# Tuning a minibinder against a PTS EIIA type-2 domain

The target was a PTS EIIA type-2 domain-containing protein from an Elusimicrobiota bacterium, possibly just one domain of it. Structures and binding effects here were computed, so they are presumably reasonable estimates rather than measurements.

Target sequence: MLPFFPDKKDPPPPALGTPENLSAKVPGLVRPKKVRISKILSEDLVIRAPEGVGKNELIELLVNRLCESKGLKDPRLFLAKVLEREQGISTTLDTGLSLPHARTDSIKNIVAALALAPKGIVDPKQSDLTIKLMFLFFSSNRSEMLPLHLQLLRGVSSLFQPSLIEQLSAASNPAAALEIIRKVEAQ

Starting binder: MKSKKEKEYEKFKKEMRKENREELKDILESGEMDKEQLKRLLKIWYVDFGDREIYEELLKIVE

In silico complex, binder last:
Amino acid sequence: MLPFFPDKKDPPPPALGTPENLSAKVPGLVRPKKVRISKILSEDLVIRAPEGVGKNELIELLVNRLCESKGLKDPRLFLAKVLEREQGISTTLDTGLSLPHARTDSIKNIVAALALAPKGIVDPKQSDLTIKLMFLFFSSNRSEMLPLHLQLLRGVSSLFQPSLIEQLSAASNPAAALEIIRKVEAQ
Amino acid sequence: MKSKKEKEYEKFKKEMRKENREELKDILESGEMDKEQLKRLLKIWYVDFGDREIYEELLKIVE
């Protein structure tokens, strides 16, 4: 059963409910036009998946790296949230993009990590789909994110199409991969 | 009859629907996703926080 509002336990009057809160800027997002994924990522948050790693193992690896990089204290909490979200509808797309994510009160802005898996990782819930790139992110339960969420999902999905995934797989290091992303987003 | 908080929430919902409709229109006009990809994206969006009324409205536009 899909939840109508994931935050049903909390009263819906998120401390907002007004357009004034919608003017607040979220780092890495350009209101209202474009999401800039390269502004959300940093070099230390771009990796290659170890060979033989499974989907959930890669999620855990990215969660641990993200928490270390951003100084987030409880990686097990973040892992639990994203694995719980993945039990709903899997976020693996037929383009080879997996975008595991969760919303949490612990995050004010969007934080993300990227893994390249050129040899492919089978999605256990969709055995005909192969993950070639995983973009793991966390975003806020804050009301400012509600109107931007579709923009974020669009931005990630439209950016990481098969042609870009292939280019990134050929990059020699994380800095080169990130620069490729920057150049594509600038066009 | 409606309280100040209720009026503010209704205004927020109206603006959110407008923004989501505009975003969907841009996706459709750009051709960046086919219908099945877009339906998948909307399901992911709905699981995350979705308003059922907004989701059903957007899905009808795609179909």

The 63-residue binder had three helices. The first lay along target Leu146, Pro147, Leu150 and Arg154, while the second reached target Arg85, Ile89, His101, His149 and Leu153. Each trial modified the parent, the best design so far. Replacements always refer to binder residues.

## Trial 1

Met33 to Arg altered a loop residue resting on target Arg154, and Arg52 to Leu one without steady target contact. This binder was predicted to bind far worse than the parent. No reliable pose emerged; repulsion between binder Arg33 and target Arg154 is one possible cause.

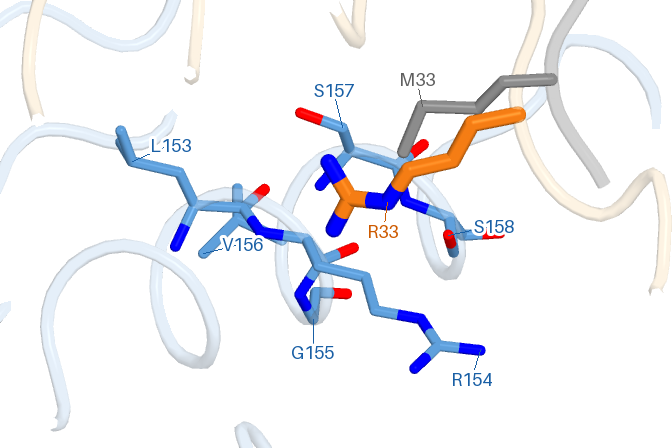
Met33 to Arg overlaid near target Arg154, with the old side chain gray, the new orange and target residues blue. Throughout, dashed lines are the polar contacts of just the one model drawn; the description keeps to bonds found in a majority of the models.

## Trial 2

Gln37 to Arg changed a hydrogen-bond partner of target Asp94, and Arg40 to Lys a partner of target Gln126 and the Ser90 backbone. With these introduced, predicted binding improved, and both were kept.

In a shifted pose, binder Arg37 formed a salt bridge with target Asp94 and touched Thr95. Binder Lys40 preserved the old hydrogen bonds and also reached target Ile89 and the Thr92 backbone. Positive charge plausibly suited this acidic loop.

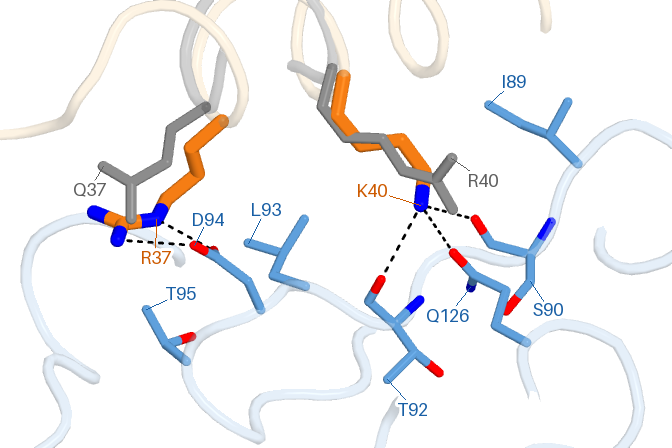
Gln37 to Arg and Arg40 to Lys beside target Ile89, Ser90, Thr92 and Asp94.

## Trial 3

This trial combined Met16 to Tyr, Ile44 to Ala and Asp48 to Ala. The methionine had touched target Leu146 and Pro147, and the isoleucine target Thr91 and Leu153. The aspartate had paired with target Arg85 and hydrogen-bonded to His101 and His149.

Computed affinity fell sharply, leaving no dependable pose. Alanine could supply neither the hydrophobic bulk nor the charge, although blame could not be apportioned.

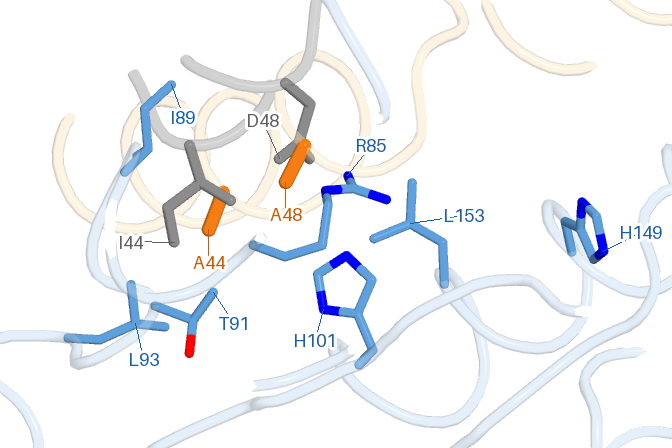
Ile44 to Ala and Asp48 to Ala near target Arg85, His101, His149 and Leu153.

## Trial 4

Glu23 to Lys, Asp26 to Asn and Glu32 to His came together. Both glutamates had formed salt bridges with target Arg154, which the aspartate grazed. The variant roughly matched the parent in predicted binding and was set aside.

The bridges vanished, but the binder moved, bringing its Asn20, Lys23 and Leu24 onto target Pro147. That packing may have compensated.

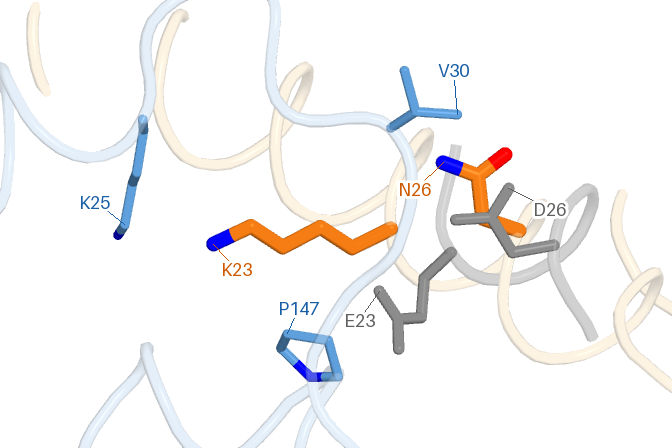
Glu23 to Lys and Asp26 to Asn near target Val30 and Pro147.

## Trial 5

Glu19 to His altered a contact with target Pro147, while Lys43 to Val and Val47 to Gly altered contacts with target Ile89 and, for the valine, Arg85. Once these were introduced, modelled binding strengthened, and all were carried forward.

The pose moved. Binder His19 lay against target Pro147 and Leu148, binder Val43 retained target Ile89, and binder Gly47 only brushed target Arg85. Uncharged side chains at 19 and 43 may have better suited their nonpolar neighbors.

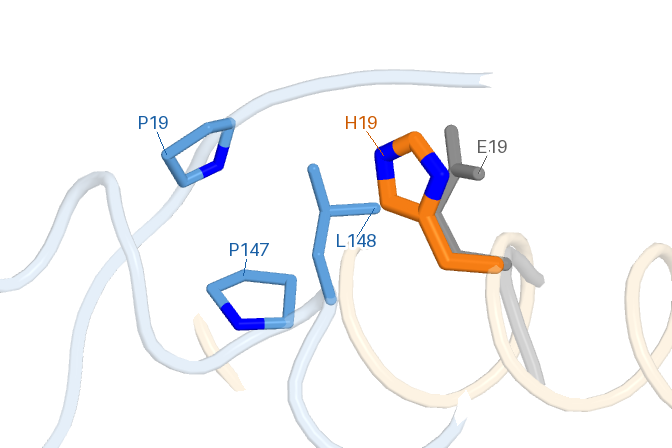
Glu19 to His beside target Pro147 and Leu148.

## Trial 6

Glu32 to Pro replaced a partner of target Arg154 and Ser158, and Glu56 to Asp a residue off the interface. Predicted affinity held about steady, so the parent stayed.

Proline lost the polar contacts, while binder Asn20 gained target Ser143, Leu146 and Pro147. The loop's salt bridge again seemed dispensable.

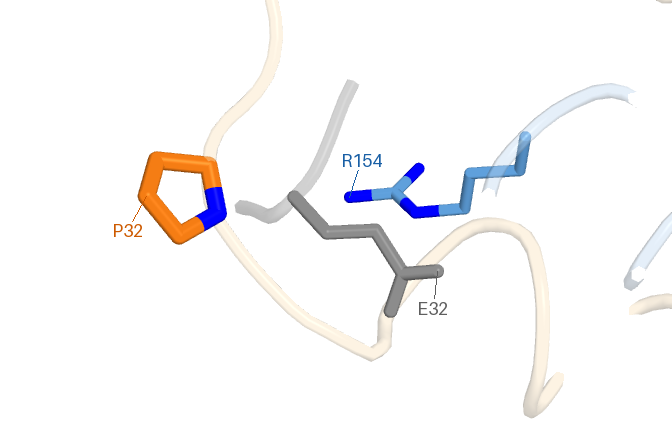
Glu32 to Pro beside target Arg154.

## Trial 7

Phe49 to Leu accompanied Tyr46 to His and Glu56 to Arg. Only the phenylalanine had steady contacts, with target Arg103, Leu146 and His149. This binder was predicted to underperform the parent badly.

Of those partners, leucine retained only target Leu146. An aromatic ring may fill that site better, though the other replacements could have contributed.

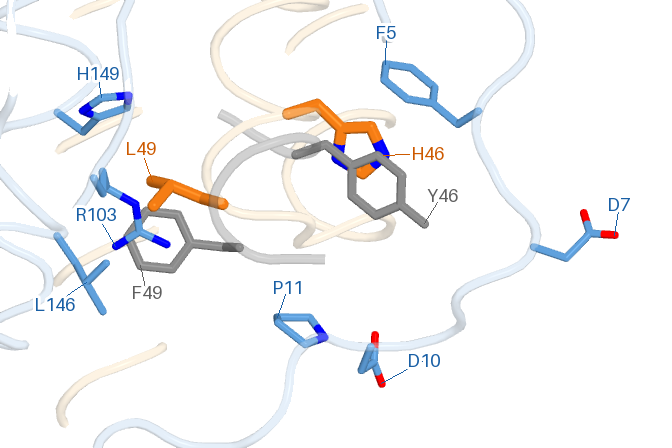
Phe49 to Leu and Tyr46 to His near target Phe5, Arg103, Leu146 and His149.

## Trial 8

Asp48 to Ser and Phe49 to Leu changed the neighbors engaging target Arg85, His101, Arg103, Leu146 and His149. With both introduced, computed binding weakened greatly. No credible pose remained, perhaps because charge pairing and aromatic packing were lost together.

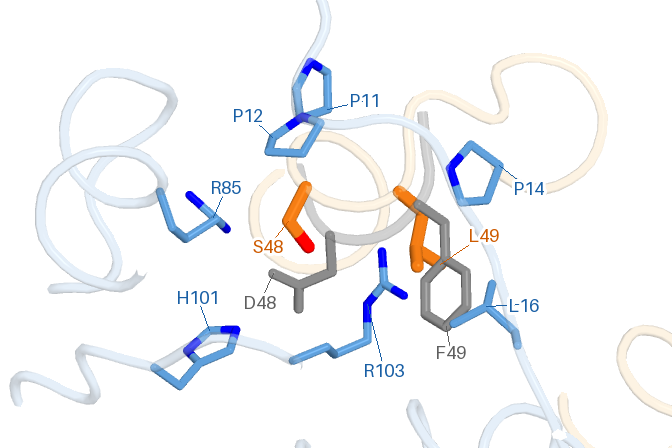
Asp48 to Ser and Phe49 to Leu overlaid near target Arg85, His101 and Arg103.

## Trial 9

Lys40 to Arg, Leu41 to Gln and Asp48 to Asn were combined. The lysine had touched target Ser90 and Leu93, the leucine target Ser157, and the aspartate target Arg85 and the nearby histidines.

Predicted affinity plunged, and placement became uncertain. Asparagine resembles aspartate but is neutral, suggesting that the charge mattered, though a polar residue at 41 might also have hurt.

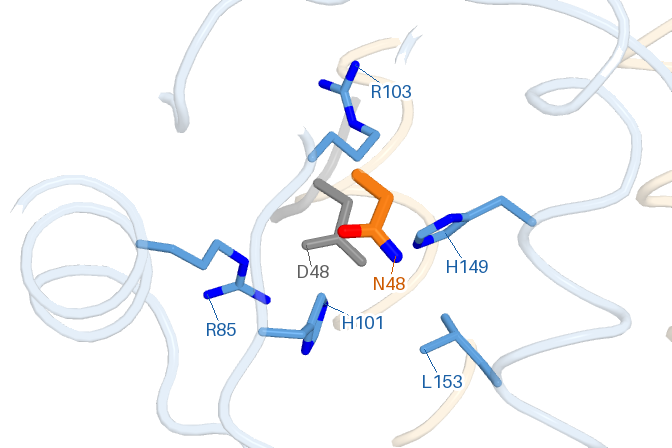
Asp48 to Asn overlaid near target Arg85, His101 and His149.

## Trial 10

Met16 to Ser shortened a residue lying on target Leu146 and Pro147, and Asn20 to Gln lengthened one on target Leu150. The resulting binder outperformed the parent in predicted binding and succeeded it.

Serine scarcely reached target Leu146, while glutamine kept Leu150. Binder His19 gained target Leu146, binder Lys40 paired with target Asp94, and binder Tyr46 met target Ile89. Less bulk at 16 may have let the helices settle differently.

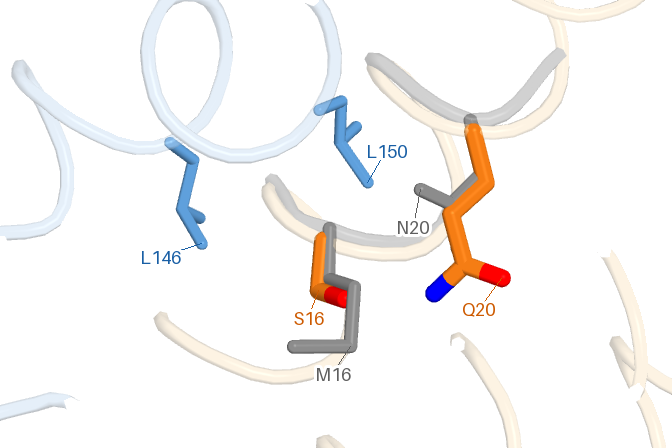
Met16 to Ser and Asn20 to Gln beside target Leu146 and Leu150.

## Trial 11

Glu15 to Lys and Val43 to Glu changed residues that grazed target Leu146 and Ile89, respectively. When they were introduced, modelled binding weakened severely.

Binder Lys15 made no steady contact and Glu43 only brushed target Ile89. In the altered pose, binder His19 lost target Leu146 and Pro147, and binder Lys40 lost its salt bridge. An acid beside isoleucine may have been unfavorable.

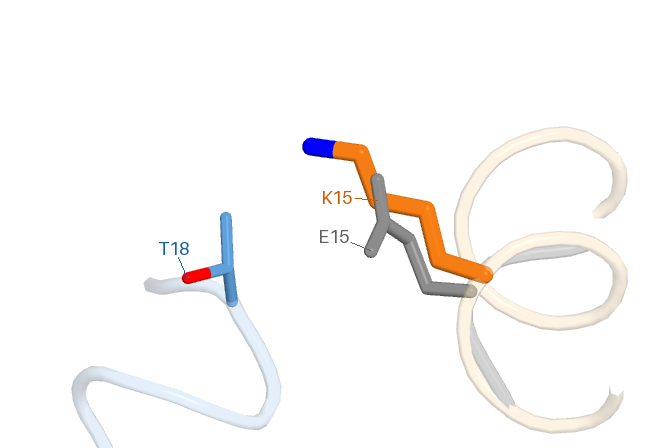
Glu15 to Lys near target Thr18.

## Trial 12

Glu15 to Lys, at the edge of target Leu146, returned with Ile61 to Met, which lay off the interface. Computed affinity was essentially unchanged, and neither was kept.

Binder Lys15 lightly touched target Ser143 and Leu146. Its tolerance here cast suspicion on binder Glu43 in the previous trial.

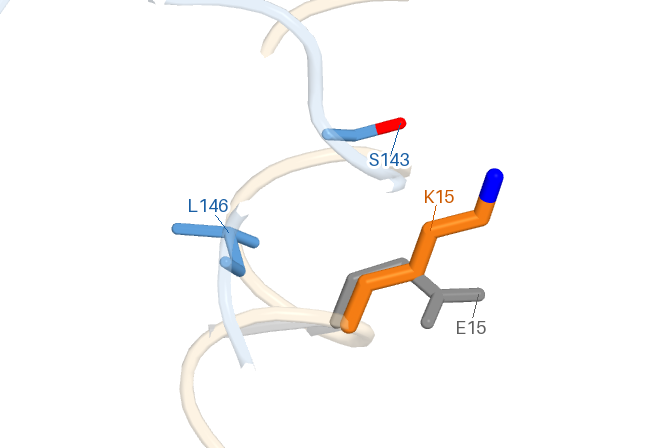
Glu15 to Lys beside target Ser143 and Leu146.

## Trial 13

Glu15 to Lys was next paired with Asp26 to Glu, lengthening a salt-bridge partner of target Arg31. This binder fell far behind the parent in predicted binding.

Binder Glu26 bridged target Arg31 and Arg154, but binder His19 and Gln20 slipped off target Leu146 and Leu150. The added charge pair may not have repaid the lost packing.

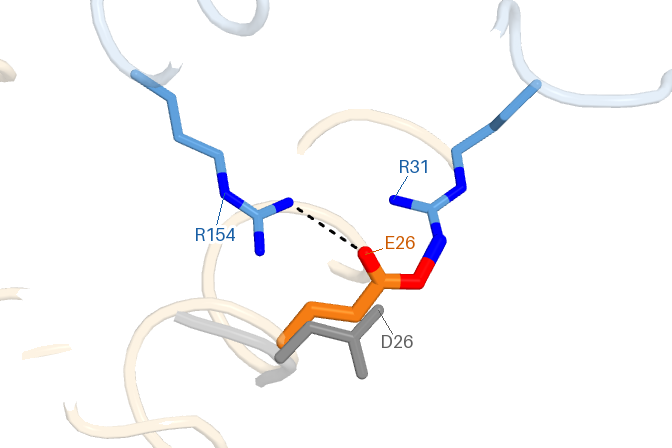
Asp26 to Glu beside target Arg31 and Arg154.

## Trial 14

Phe12 to Arg removed a ring lying on target Arg103 and Leu146. Glu23 to Arg reversed a charge paired with target Arg31 and Arg154. With these introduced, predicted binding weakened.

Binder Arg12 merely grazed target Gly17, while binder Arg23 moved to target Pro147 and Gln151. Since lysine at 23 had been tolerated earlier, the missing ring was a plausible cause.

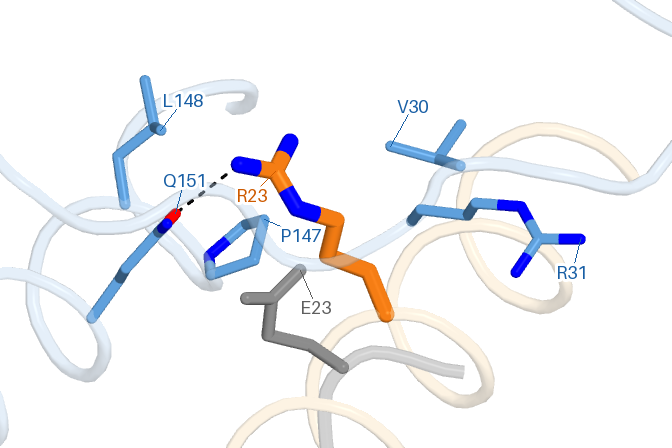
Glu23 to Arg near target Arg31, Pro147 and Gln151.

## Trial 15

Glu32 to Thr, Ile44 to Glu and Tyr46 to Val replaced residues whose partners included target Arg154, Leu153 and Ile89, respectively. Modelled affinity dropped steeply, with no trustworthy pose. Position 32 had accepted other replacements, so a charge against target Leu153 or the loss of the tyrosine seemed likelier explanations.

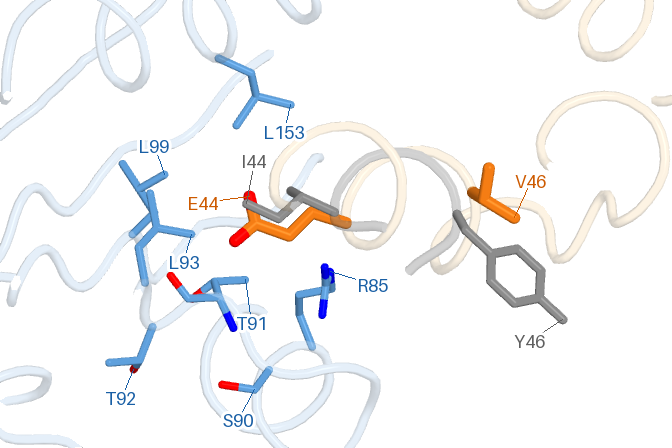
Ile44 to Glu and Tyr46 to Val overlaid near target Arg85, Leu93 and Leu153.

## Trial 16

Phe12 to Leu changed the contact with target Arg103 and Leu146, while Glu22 to Tyr changed a residue without steady partners. This binder was expected to bind less well than the parent.

Binder Leu12 moved to target Ser143 and Pro147, and binder Tyr22 met target Leu29 and Arg31. Hydrophobicity alone apparently could not substitute for the phenyl ring, although the tyrosine may have shared responsibility.

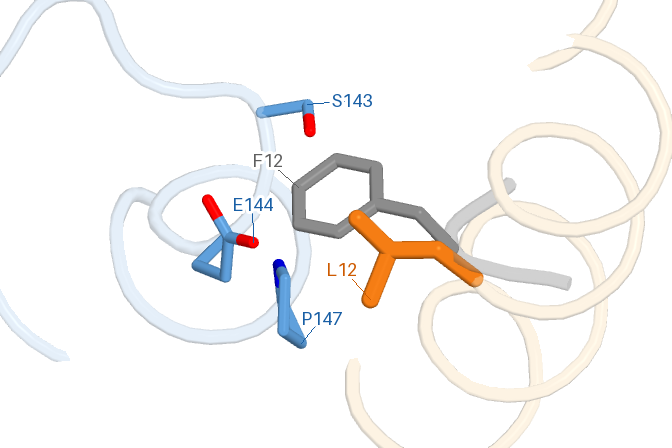
Phe12 to Leu near target Ser143 and Pro147.

## Trial 17

Glu15 to Lys and Asp26 to Glu, at target Leu146 and Arg31, returned with Leu42 to Ala, which had no steady contact. With all three introduced, predicted binding stayed about the same, and the parent remained.

Binder Lys15 and Ser16 rested on target Leu146, and binder Glu26 paired with target Arg154. The alanine was the only difference from trial 13, so it apparently offset that loss. It made no steady contact itself, leaving the mechanism unclear.

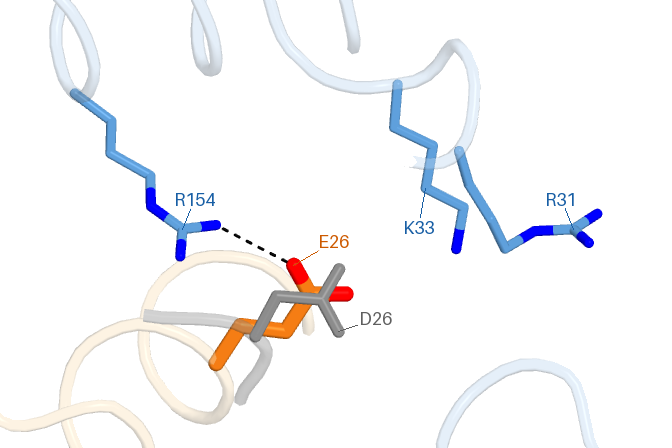
Asp26 to Glu near target Arg31 and Arg154.

## Trial 18

Lys13 to Arg, off the interface, joined Asp26 to Glu and Val43 to Glu, whose original residues met target Arg31 and Ile89. Computed affinity went down sharply.

Binder Glu26 switched to target Arg154 and binder Glu43 lay against target Ile89, while binder Phe12 and His19 both lost target Leu146. As in trial 11, an acid at 43 accompanied disrupted packing on the first helix.

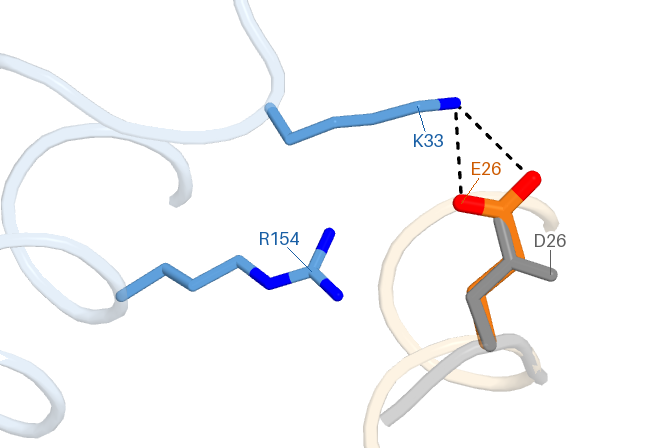
Asp26 to Glu near target Lys33 and Arg154.

## The final design

The best design came from trial 10 and was predicted to bind far better than the start, with a confidently modelled interface. It carried Met16 to Ser, Glu19 to His, Asn20 to Gln, Gln37 to Arg, Arg40 to Lys, Lys43 to Val and Val47 to Gly.

Final binder: MKSKKEKEYEKFKKESRKHQREELKDILESGEMDKERLKKLLVIWYGDFGDREIYEELLKIVE

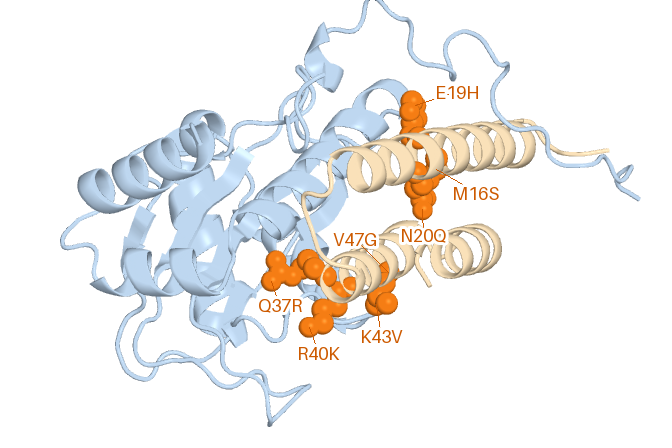
The final complex, with the target pale blue, the binder pale orange and replaced side chains as orange spheres.

## What this target wants

Because replacements came in groups, these preferences are inferences. The predictions favored an aspartate at binder position 48, facing target Arg85, His101 and His149, and phenylalanines at 12 and 49 against target Arg103 and Leu146. They also favored hydrophobic side chains at binder 41, 44 and 45, covering target Leu153 and Leu150.

Around that core, the preferred binder had Ser16, His19 and Gln20 along target Leu146, Pro147 and Leu150. It had basic residues at 37 and 40, with Lys40 finally pairing with target Asp94. Binder acids at 23, 26 and 32 complemented target Arg31 and Arg154, but seemed more negotiable.

The predictions argued against neutralizing binder Asp48, replacing either phenylalanine, placing glutamate at 43 or 44, and possibly putting arginine at 33. An extra salt bridge offered no predicted benefit when hydrophobic packing was lost with it.